Designing a Helical Minibinder for a PepSY Domain

A β-sheet covered in charged side chains poses an awkward chemical problem. Its acids and bases are already well solvated, and a binder must make up for the water it displaces while also fitting the aromatic rings that lie among them. The target here, a PepSY domain-containing protein from Roseovarius, presents such a surface.

The target sequence is: MKRIIALSLAILAGTATTTLATSSEISGTPDAAVVEQIKTNLADQGYEVRKVKTEDGMYETYAMKDGEKFEIYFDKDLNVVKTKSDD

The starting design is an 81-residue minibinder: SKLEREIRRLKRRYKRVRKQFWKRDDEIIDEHENQGLADKEYDRKMDRLHDKFSRYKRRYKRELRRLKRELRREERRERNQ

Folding the sequences together gives this model.
């Protein structure tokens, strides 16, 4: 237990400077790693992702949850900026 | 006013197109899950559908902005009479 915690801290200290988000511009086909992060995050909240696109410097995500349809917009840091429902 | 009616009509059409878009999205899902549509064809159909809707949304947003600007101009003219 304690040995695992110490190792984890050393790993974090060694990688802190290399975790830069290198996607400076959101355009074109979204990077597969970003698409997977969005899918995982939204699946944990009960969404099924239908498509991730780029639009207006954001990730525009089409998803559904409980029969409802959503457009969910993420910024470059993958924070939700806006959510629209199809009601 | 005439411009207000045009804006309402444009918004109603957008809602219909968006509903048809989601209906088609659901149909492509069903084709893939239940009707043997191959993964490559599913991706192609889905990409084409979403690209077409994105182009429509951009046109809709432009036209809505244009009509709102025209409405403001009409309202100013009417006040100055």
């Amino acid at each position: 237990m304690k040995r695992i915690i110490a190792l984890s801290l050393a790993i974090l200290a060694g990688t802190a400077t290399t975790t830069l988000a290198t996607s400076s511009e959101i355009s074109g086909t979204p990077d597969a790693a970003v698409v997977e992060q969005i899918k995982t995050n939204l699946a944990d909240q009960g969404y099924e992702v239908r498509k991730v696109k780029t639009e207006d410097g954001m990730y525009e995500t089409y998803a559904m949850k409980d029969g409802e349809k959503f457009e969910i917009y993420f910024d470059k840091d993958l924070n939700v900026v806006k959510t629209k429902s199809d009601d | 006013s005439k411009l207000e009616r045009e804006i309402r009509r444009l918004k109603r059409r957008y809602k219909r197109v968006r509903k048809q878009f989601w209906k088609r999205d659901d149909e492509i899902i069903d084709e893939h899950e239940n009707q043997g549509l191959a993964d490559k064809e599913y991706d192609r159909k889905m990409d084409r559908l979403h690209d077409k809707f994105s182009r429509y949304k951009r046109r809709y947003k432009r036209e809505l902005r244009r009509l709102k600007r025209e409405l403001r101009r009409e309202e100013r003219r009417e006040r100055n009479q």

All structures and binding changes described here are computed by a predictive model, not measured.

The binder lays two helices across the sheet. Helix 1 runs past the target's Glu48, Arg50, Lys69 and Asp86, while helix 2 faces its Lys51, Lys53, Glu55, Glu60 and Glu71. Both touch the target's Tyr62. Each mutant carries one mutation in the binder and is compared with the incumbent, the best design so far, from which it is made. Only a mutation that improves on the incumbent is carried forward.

The mutation W22Q, in helix 1, is expected to weaken the complex greatly. The binder's Trp22 rests against Tyr62, Lys69 and Asp86 of the target, whereas the glutamine mutant cannot be placed on the target with confidence. There are thus no new contacts to interpret, but a small, flexible amide is probably a poor substitute for the broad face of an indole.

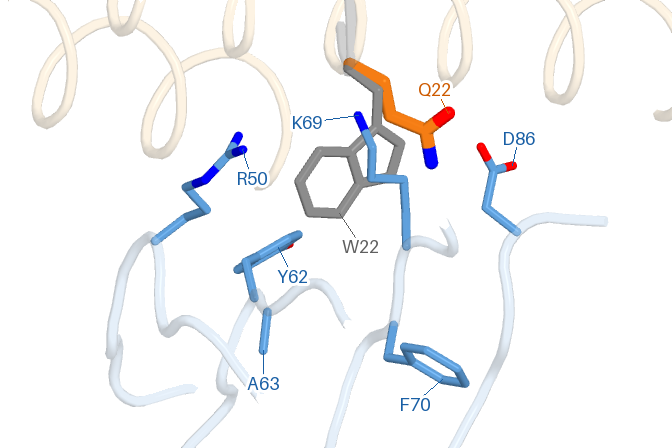
W22Q is overlaid on the earlier design's pose near target Tyr62, Lys69 and Asp86, with the old side chain gray, the new one orange and target residues blue. Dashes in these pictures mark polar contacts in a single prediction; the description keeps to bonds found in a majority of the models.

Predicted binding by the E33R mutant surpasses that of the incumbent. Glu33, in helix 1, holds its negative charge close to the target's Glu48, and arginine turns that repulsion into a salt bridge. This appears to outweigh the loss of packing between binder Arg18 and target Asp86. The mutant becomes the incumbent.

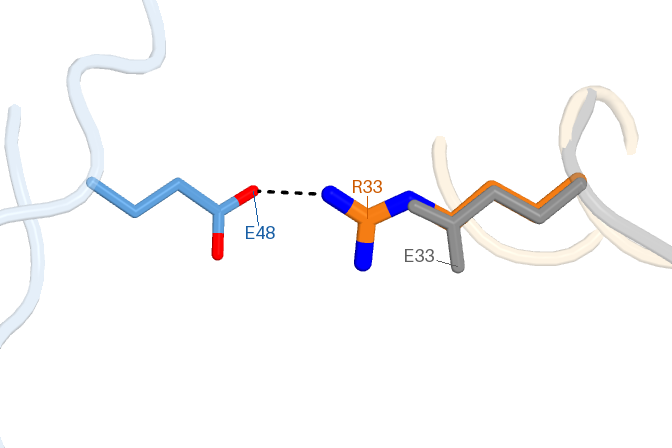
E33R is shown with target Glu48.

Given I29V, the model expects improved binding. Isoleucine and valine at this helix 1 position both lie against the target's Arg50, and elsewhere the mutant loses a salt bridge from binder Lys61 to target Asp56. The contacts do not explain the gain, although the shorter side chain may fit more easily beside the arginine. I29V is carried forward with E33R.

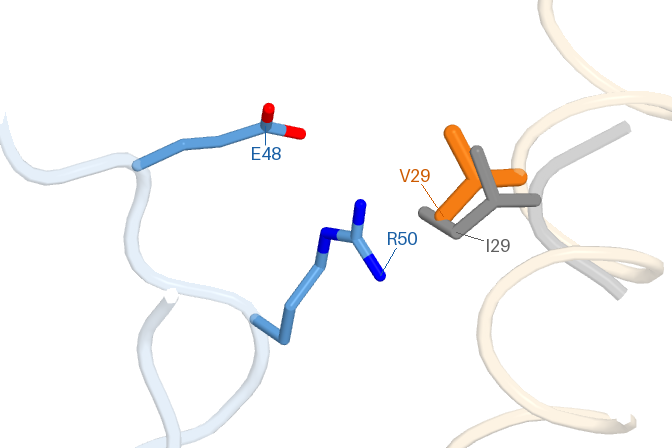
I29V is shown with target Glu48 and Arg50.

S54A is expected to leave the complex about as stable as before. Ser54, in helix 2, only grazes the target's Lys53, Glu60 and Tyr62, and alanine grazes Lys53 alone. The bridge from binder Lys61 to target Asp56 reappears without net benefit. The hydroxyl seems to contribute little in this design, and serine stays.

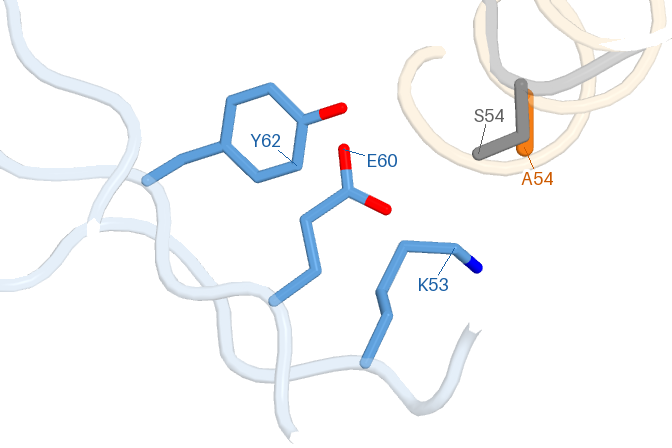
S54A is shown with target Lys53, Glu60 and Tyr62.

In the model, binding by the D26I mutant trails that of the incumbent. Asp26 of helix 1 forms salt bridges with the target's Arg50 and Lys69, which isoleucine trades for packing against the target's Met64. Binder Trp22 also reaches that methionine, but binder Arg33 now sits near the like charge of Arg50. The added nonpolar contact apparently cannot make up for removing an acid from between basic groups.

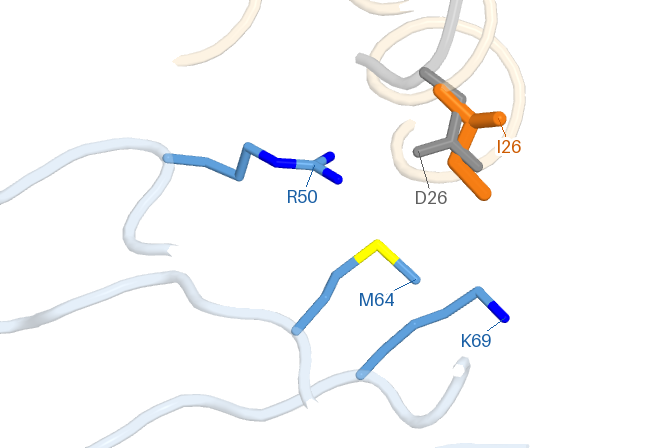
D26I is shown with target Arg50, Met64 and Lys69.

With D25E, the model anticipates diminished binding. Either acid at this helix 1 position lies against the target's Arg50 and pairs with its charge, and the mutant even adds a hydrogen bond from binder Ser54 to target Lys53. The contacts offer no clear cause. Possibly the longer, more flexible glutamate pays more to hold the same interaction.

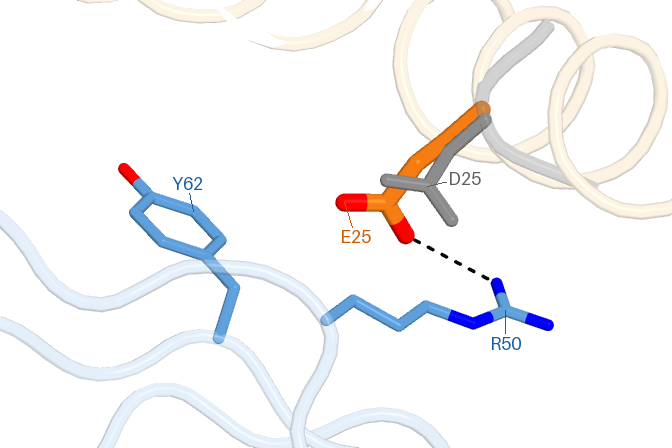
D25E is shown with target Arg50 and Tyr62.

K57E is predicted to weaken the complex severely. From helix 2, Lys57 bridges the target's Glu60 and Glu71 and hydrogen bonds to its Tyr62 and Tyr73. This cluster of oxygen atoms suits an ammonium group, and glutamate instead brings a negative charge up to the acids. A new salt bridge to the target's Lys84 seems to be scant compensation, particularly as that lysine is now also close to binder Arg18.

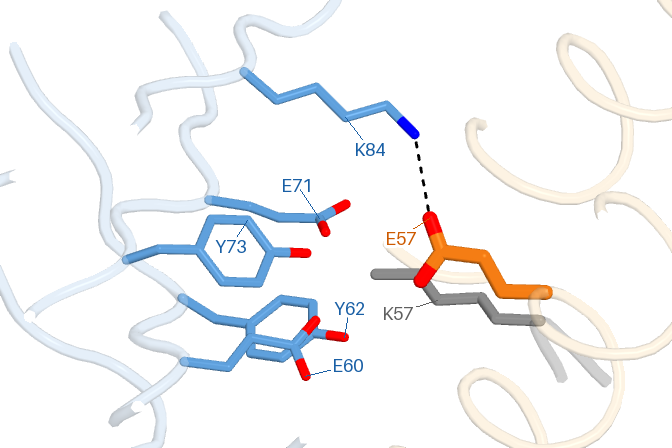
K57E is shown with target Glu60, Tyr62, Glu71, Tyr73 and Lys84.

Computed binding by the D26L mutant falls far behind that of the incumbent. Like isoleucine, leucine settles against the target's Met64 and gives up the salt bridges to its Arg50 and Lys69. That two differently shaped hydrocarbons both lose ground suggests that the missing carboxylate is responsible, though the contacts do not show why leucine fares worse.

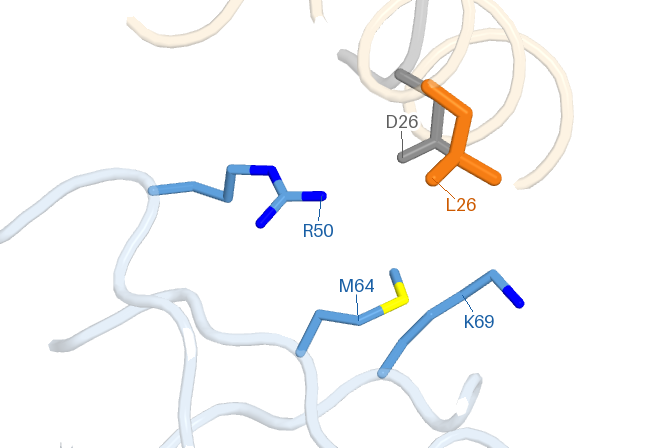
D26L is shown with target Arg50, Met64 and Lys69.

Given F53V, the model expects much poorer binding. Phe53 of helix 2 presses against the target's Tyr62, and valine still reaches that ring. However, the tyrosine loses its packing with binder Phe21 and its hydrogen bond with binder Lys57, and binder Asp51 no longer bridges target Lys53. New hydrogen bonds to the target's Lys53 and Asp86 do not rescue the mutant. The phenyl ring may both cover the tyrosine and support the side chains around it.

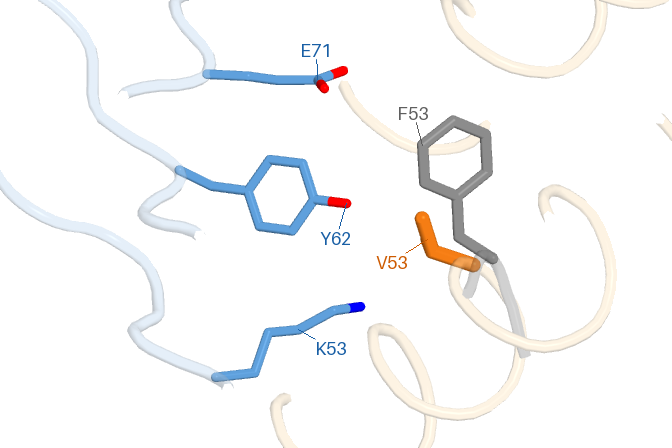
F53V is shown with target Lys53, Tyr62 and Glu71.

V29A is expected to leave the strength of the complex essentially unchanged. Alanine touches the target's Arg50 as valine does, while binder Arg33 comes close to that same positive charge. Since both smaller residues serve and isoleucine does less well, position 29 appears to need little bulk. The incumbent keeps valine.

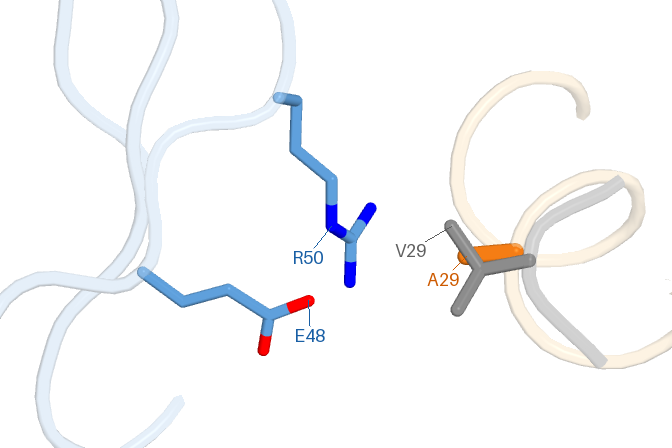
V29A is shown with target Glu48 and Arg50.

Modelled binding by the H50I mutant lags far behind that of the incumbent. His50, in helix 2, lies against the target's Lys51 and Tyr62, and so does isoleucine. The losses appear on helix 1, where Asp25 and Val29 cease to pack against target Arg50 and Asp26 loses its salt bridge to it. Replacing a flat, polar ring with a branched hydrocarbon may therefore disturb the fit well beyond the mutated site.

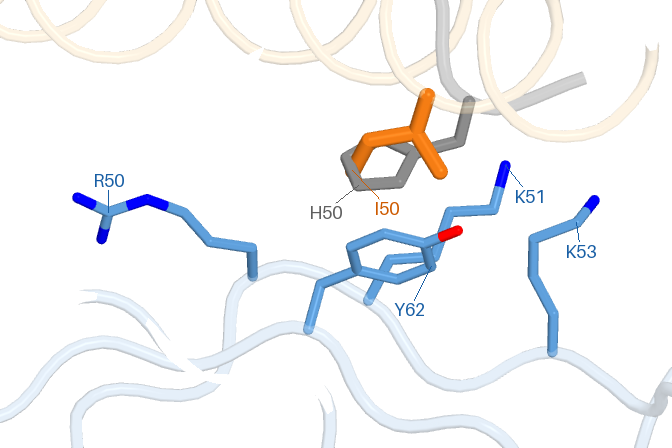
H50I is shown with target Arg50, Lys51, Lys53 and Tyr62.

With R18Y, the model expects binding to be largely unaltered. Arg18 of helix 1 forms salt bridges with the target's Glu71 and Asp86 in the starting design, but in the incumbent it merely brushes them and the target's Ser85. Tyrosine makes similarly glancing contact with target Lys69, Glu71 and Asp86. One loosely engaged side chain seems to have replaced another, and the mutation is not kept.

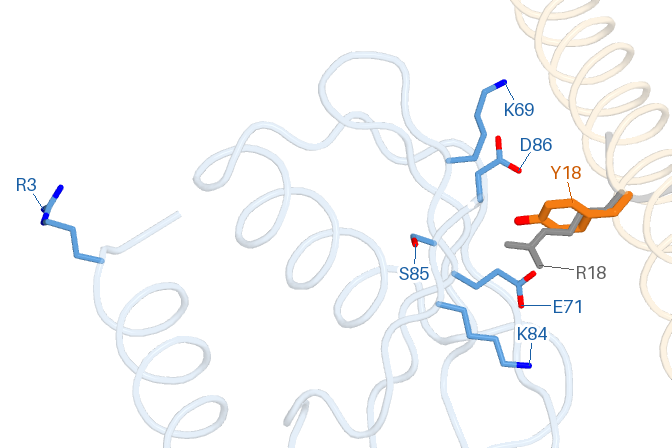
R18Y is shown with target Lys69, Glu71, Ser85 and Asp86.

R18L is expected to strengthen the complex. Where arginine makes only marginal contact, leucine fits against Asp86 in a loop of the target. Binder Trp22, one helical turn away, gains both packing and a hydrogen bond with that aspartate, although binder Lys57 loses its hydrogen bond to target Tyr62. Because tyrosine also removes the charge yet brings no gain, the benefit probably lies in leucine's shape and its effect on the tryptophan. R18L joins I29V and E33R in the incumbent.

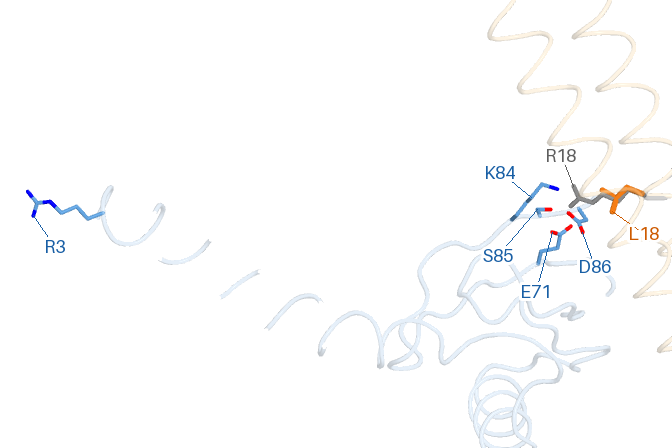
R18L is shown with target Glu71, Ser85 and Asp86.

Predicted binding by the K61R mutant resembles that of the incumbent. Lys61 of helix 2 is at this stage paired with the target's loop residue Asp56. Arginine keeps that bridge and also reaches target Glu55, while binder Lys57 regains its hydrogen bond to target Tyr62. The extra ion pair may do little more than repay its cost in lost solvation, and lysine is retained.

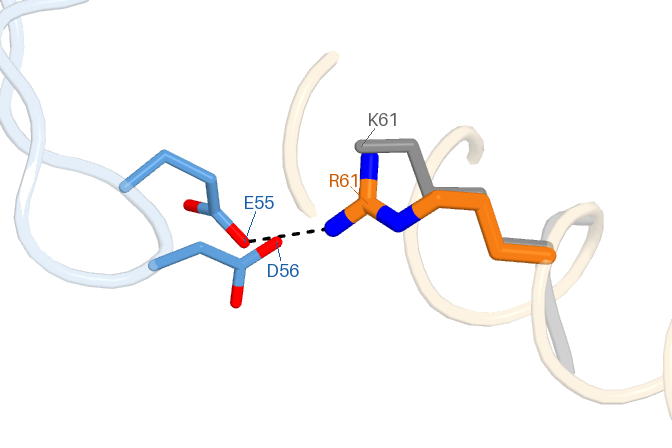
K61R is shown with target Glu55 and Asp56.

Given H50D, the model expects sharply diminished binding. The histidine ring that lies on the target's Lys51 and Tyr62 is gone, and no reliable arrangement of the complex emerges. An acid might seem a natural partner for the lysine, but this result and H50I together suggest that the site favors the ring over either negative charge or aliphatic bulk.

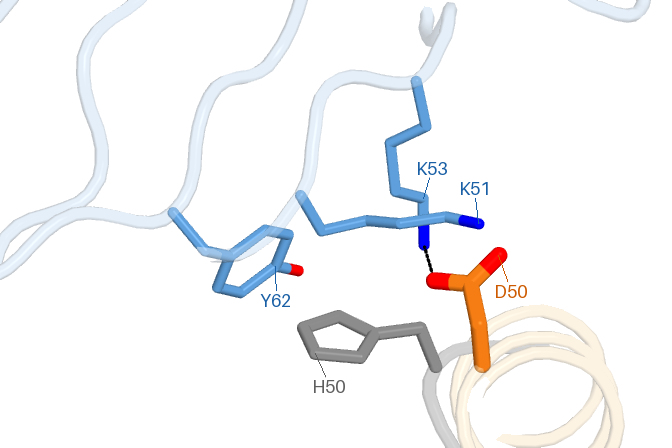
H50D is shown with target Lys51, Lys53 and Tyr62.

F53I is predicted to weaken the complex greatly. Isoleucine scarcely reaches the target's Tyr62, against which phenylalanine packs. Binder His50 gains contact with target Lys53 and binder Lys57 hydrogen bonds to the tyrosine again, but these do not offset the loss. Hydrophobicity alone appears insufficient at position 53.

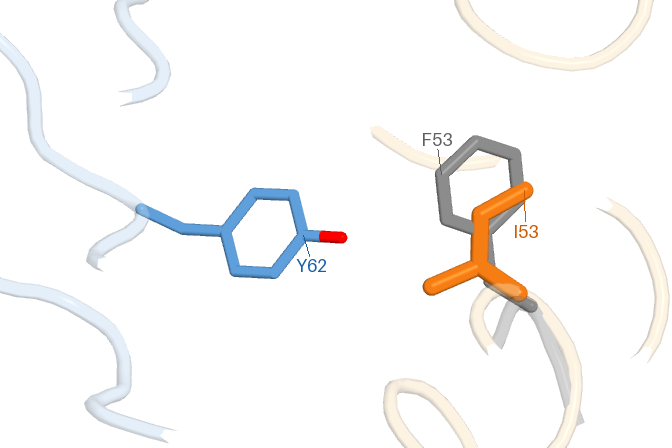
F53I is shown with target Tyr62.

When F53V is made again, now in the incumbent carrying Leu18, its computed binding falls far short of that incumbent's. Valine keeps contact with target Tyr62, but once more binder Phe21 leaves that ring and binder Asp51 loses its bridge to target Lys53. Binder Leu18 also comes away from target Asp86. Similar losses in two backgrounds support the inference that Phe53 helps to position its neighbors.

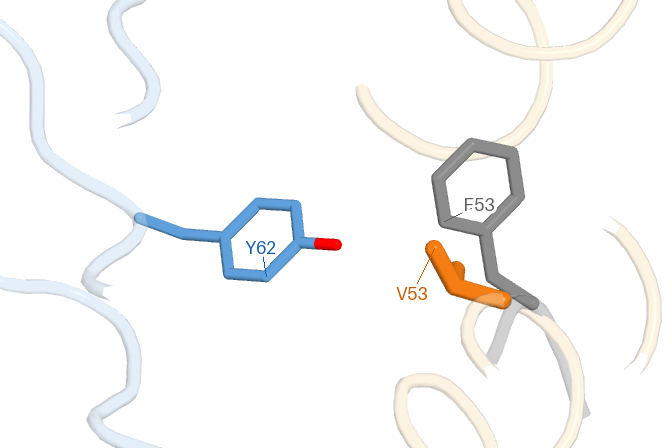
F53V is shown with target Tyr62.

The best design overall is R18L/I29V/E33R, which has a confidently modelled interface and is predicted to bind far better than the starting design. Its sequence is: SKLEREIRRLKRRYKRVLKQFWKRDDEIVDEHRNQGLADKEYDRKMDRLHDKFSRYKRRYKRELRRLKRELRREERRERNQ

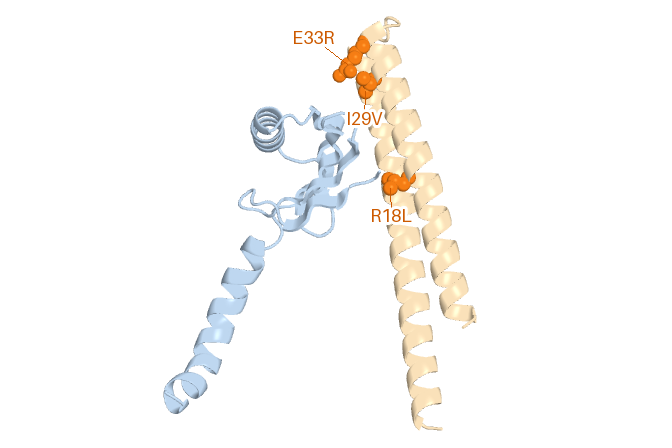
The whole final complex is shown with the target pale blue, the binder pale orange and the side chains that differ from the start as orange spheres.

The predictions favor a binder that surrounds the target's Tyr62 with rings, supplied here by Phe21, Trp22, His50 and Phe53. Phe21 is untested, but every replacement tried for the other three is very costly, even when the new side chain still touches the tyrosine. Around this core they favor complementary charges on the binder: aspartate at 25 for target Arg50, aspartate at 26 for target Arg50 and Lys69, arginine at 33 for target Glu48, and lysine at 57 for target Glu60 and Glu71. The binder's Asp47, Asp51 and Arg58 pair with the target's Lys51, Lys53 and Glu55, respectively, though no mutant probes their worth.

Elsewhere on the binder, the predictions favor leucine at 18, against target Asp86, and a small side chain such as valine or alanine at 29. They tolerate serine or alanine at 54 and lysine or arginine at 61. They argue against exchanging the central rings for branched or small polar groups, trading the salt bridges of Asp26 for nonpolar contact, lengthening Asp25, and placing an acid opposite the target's glutamates.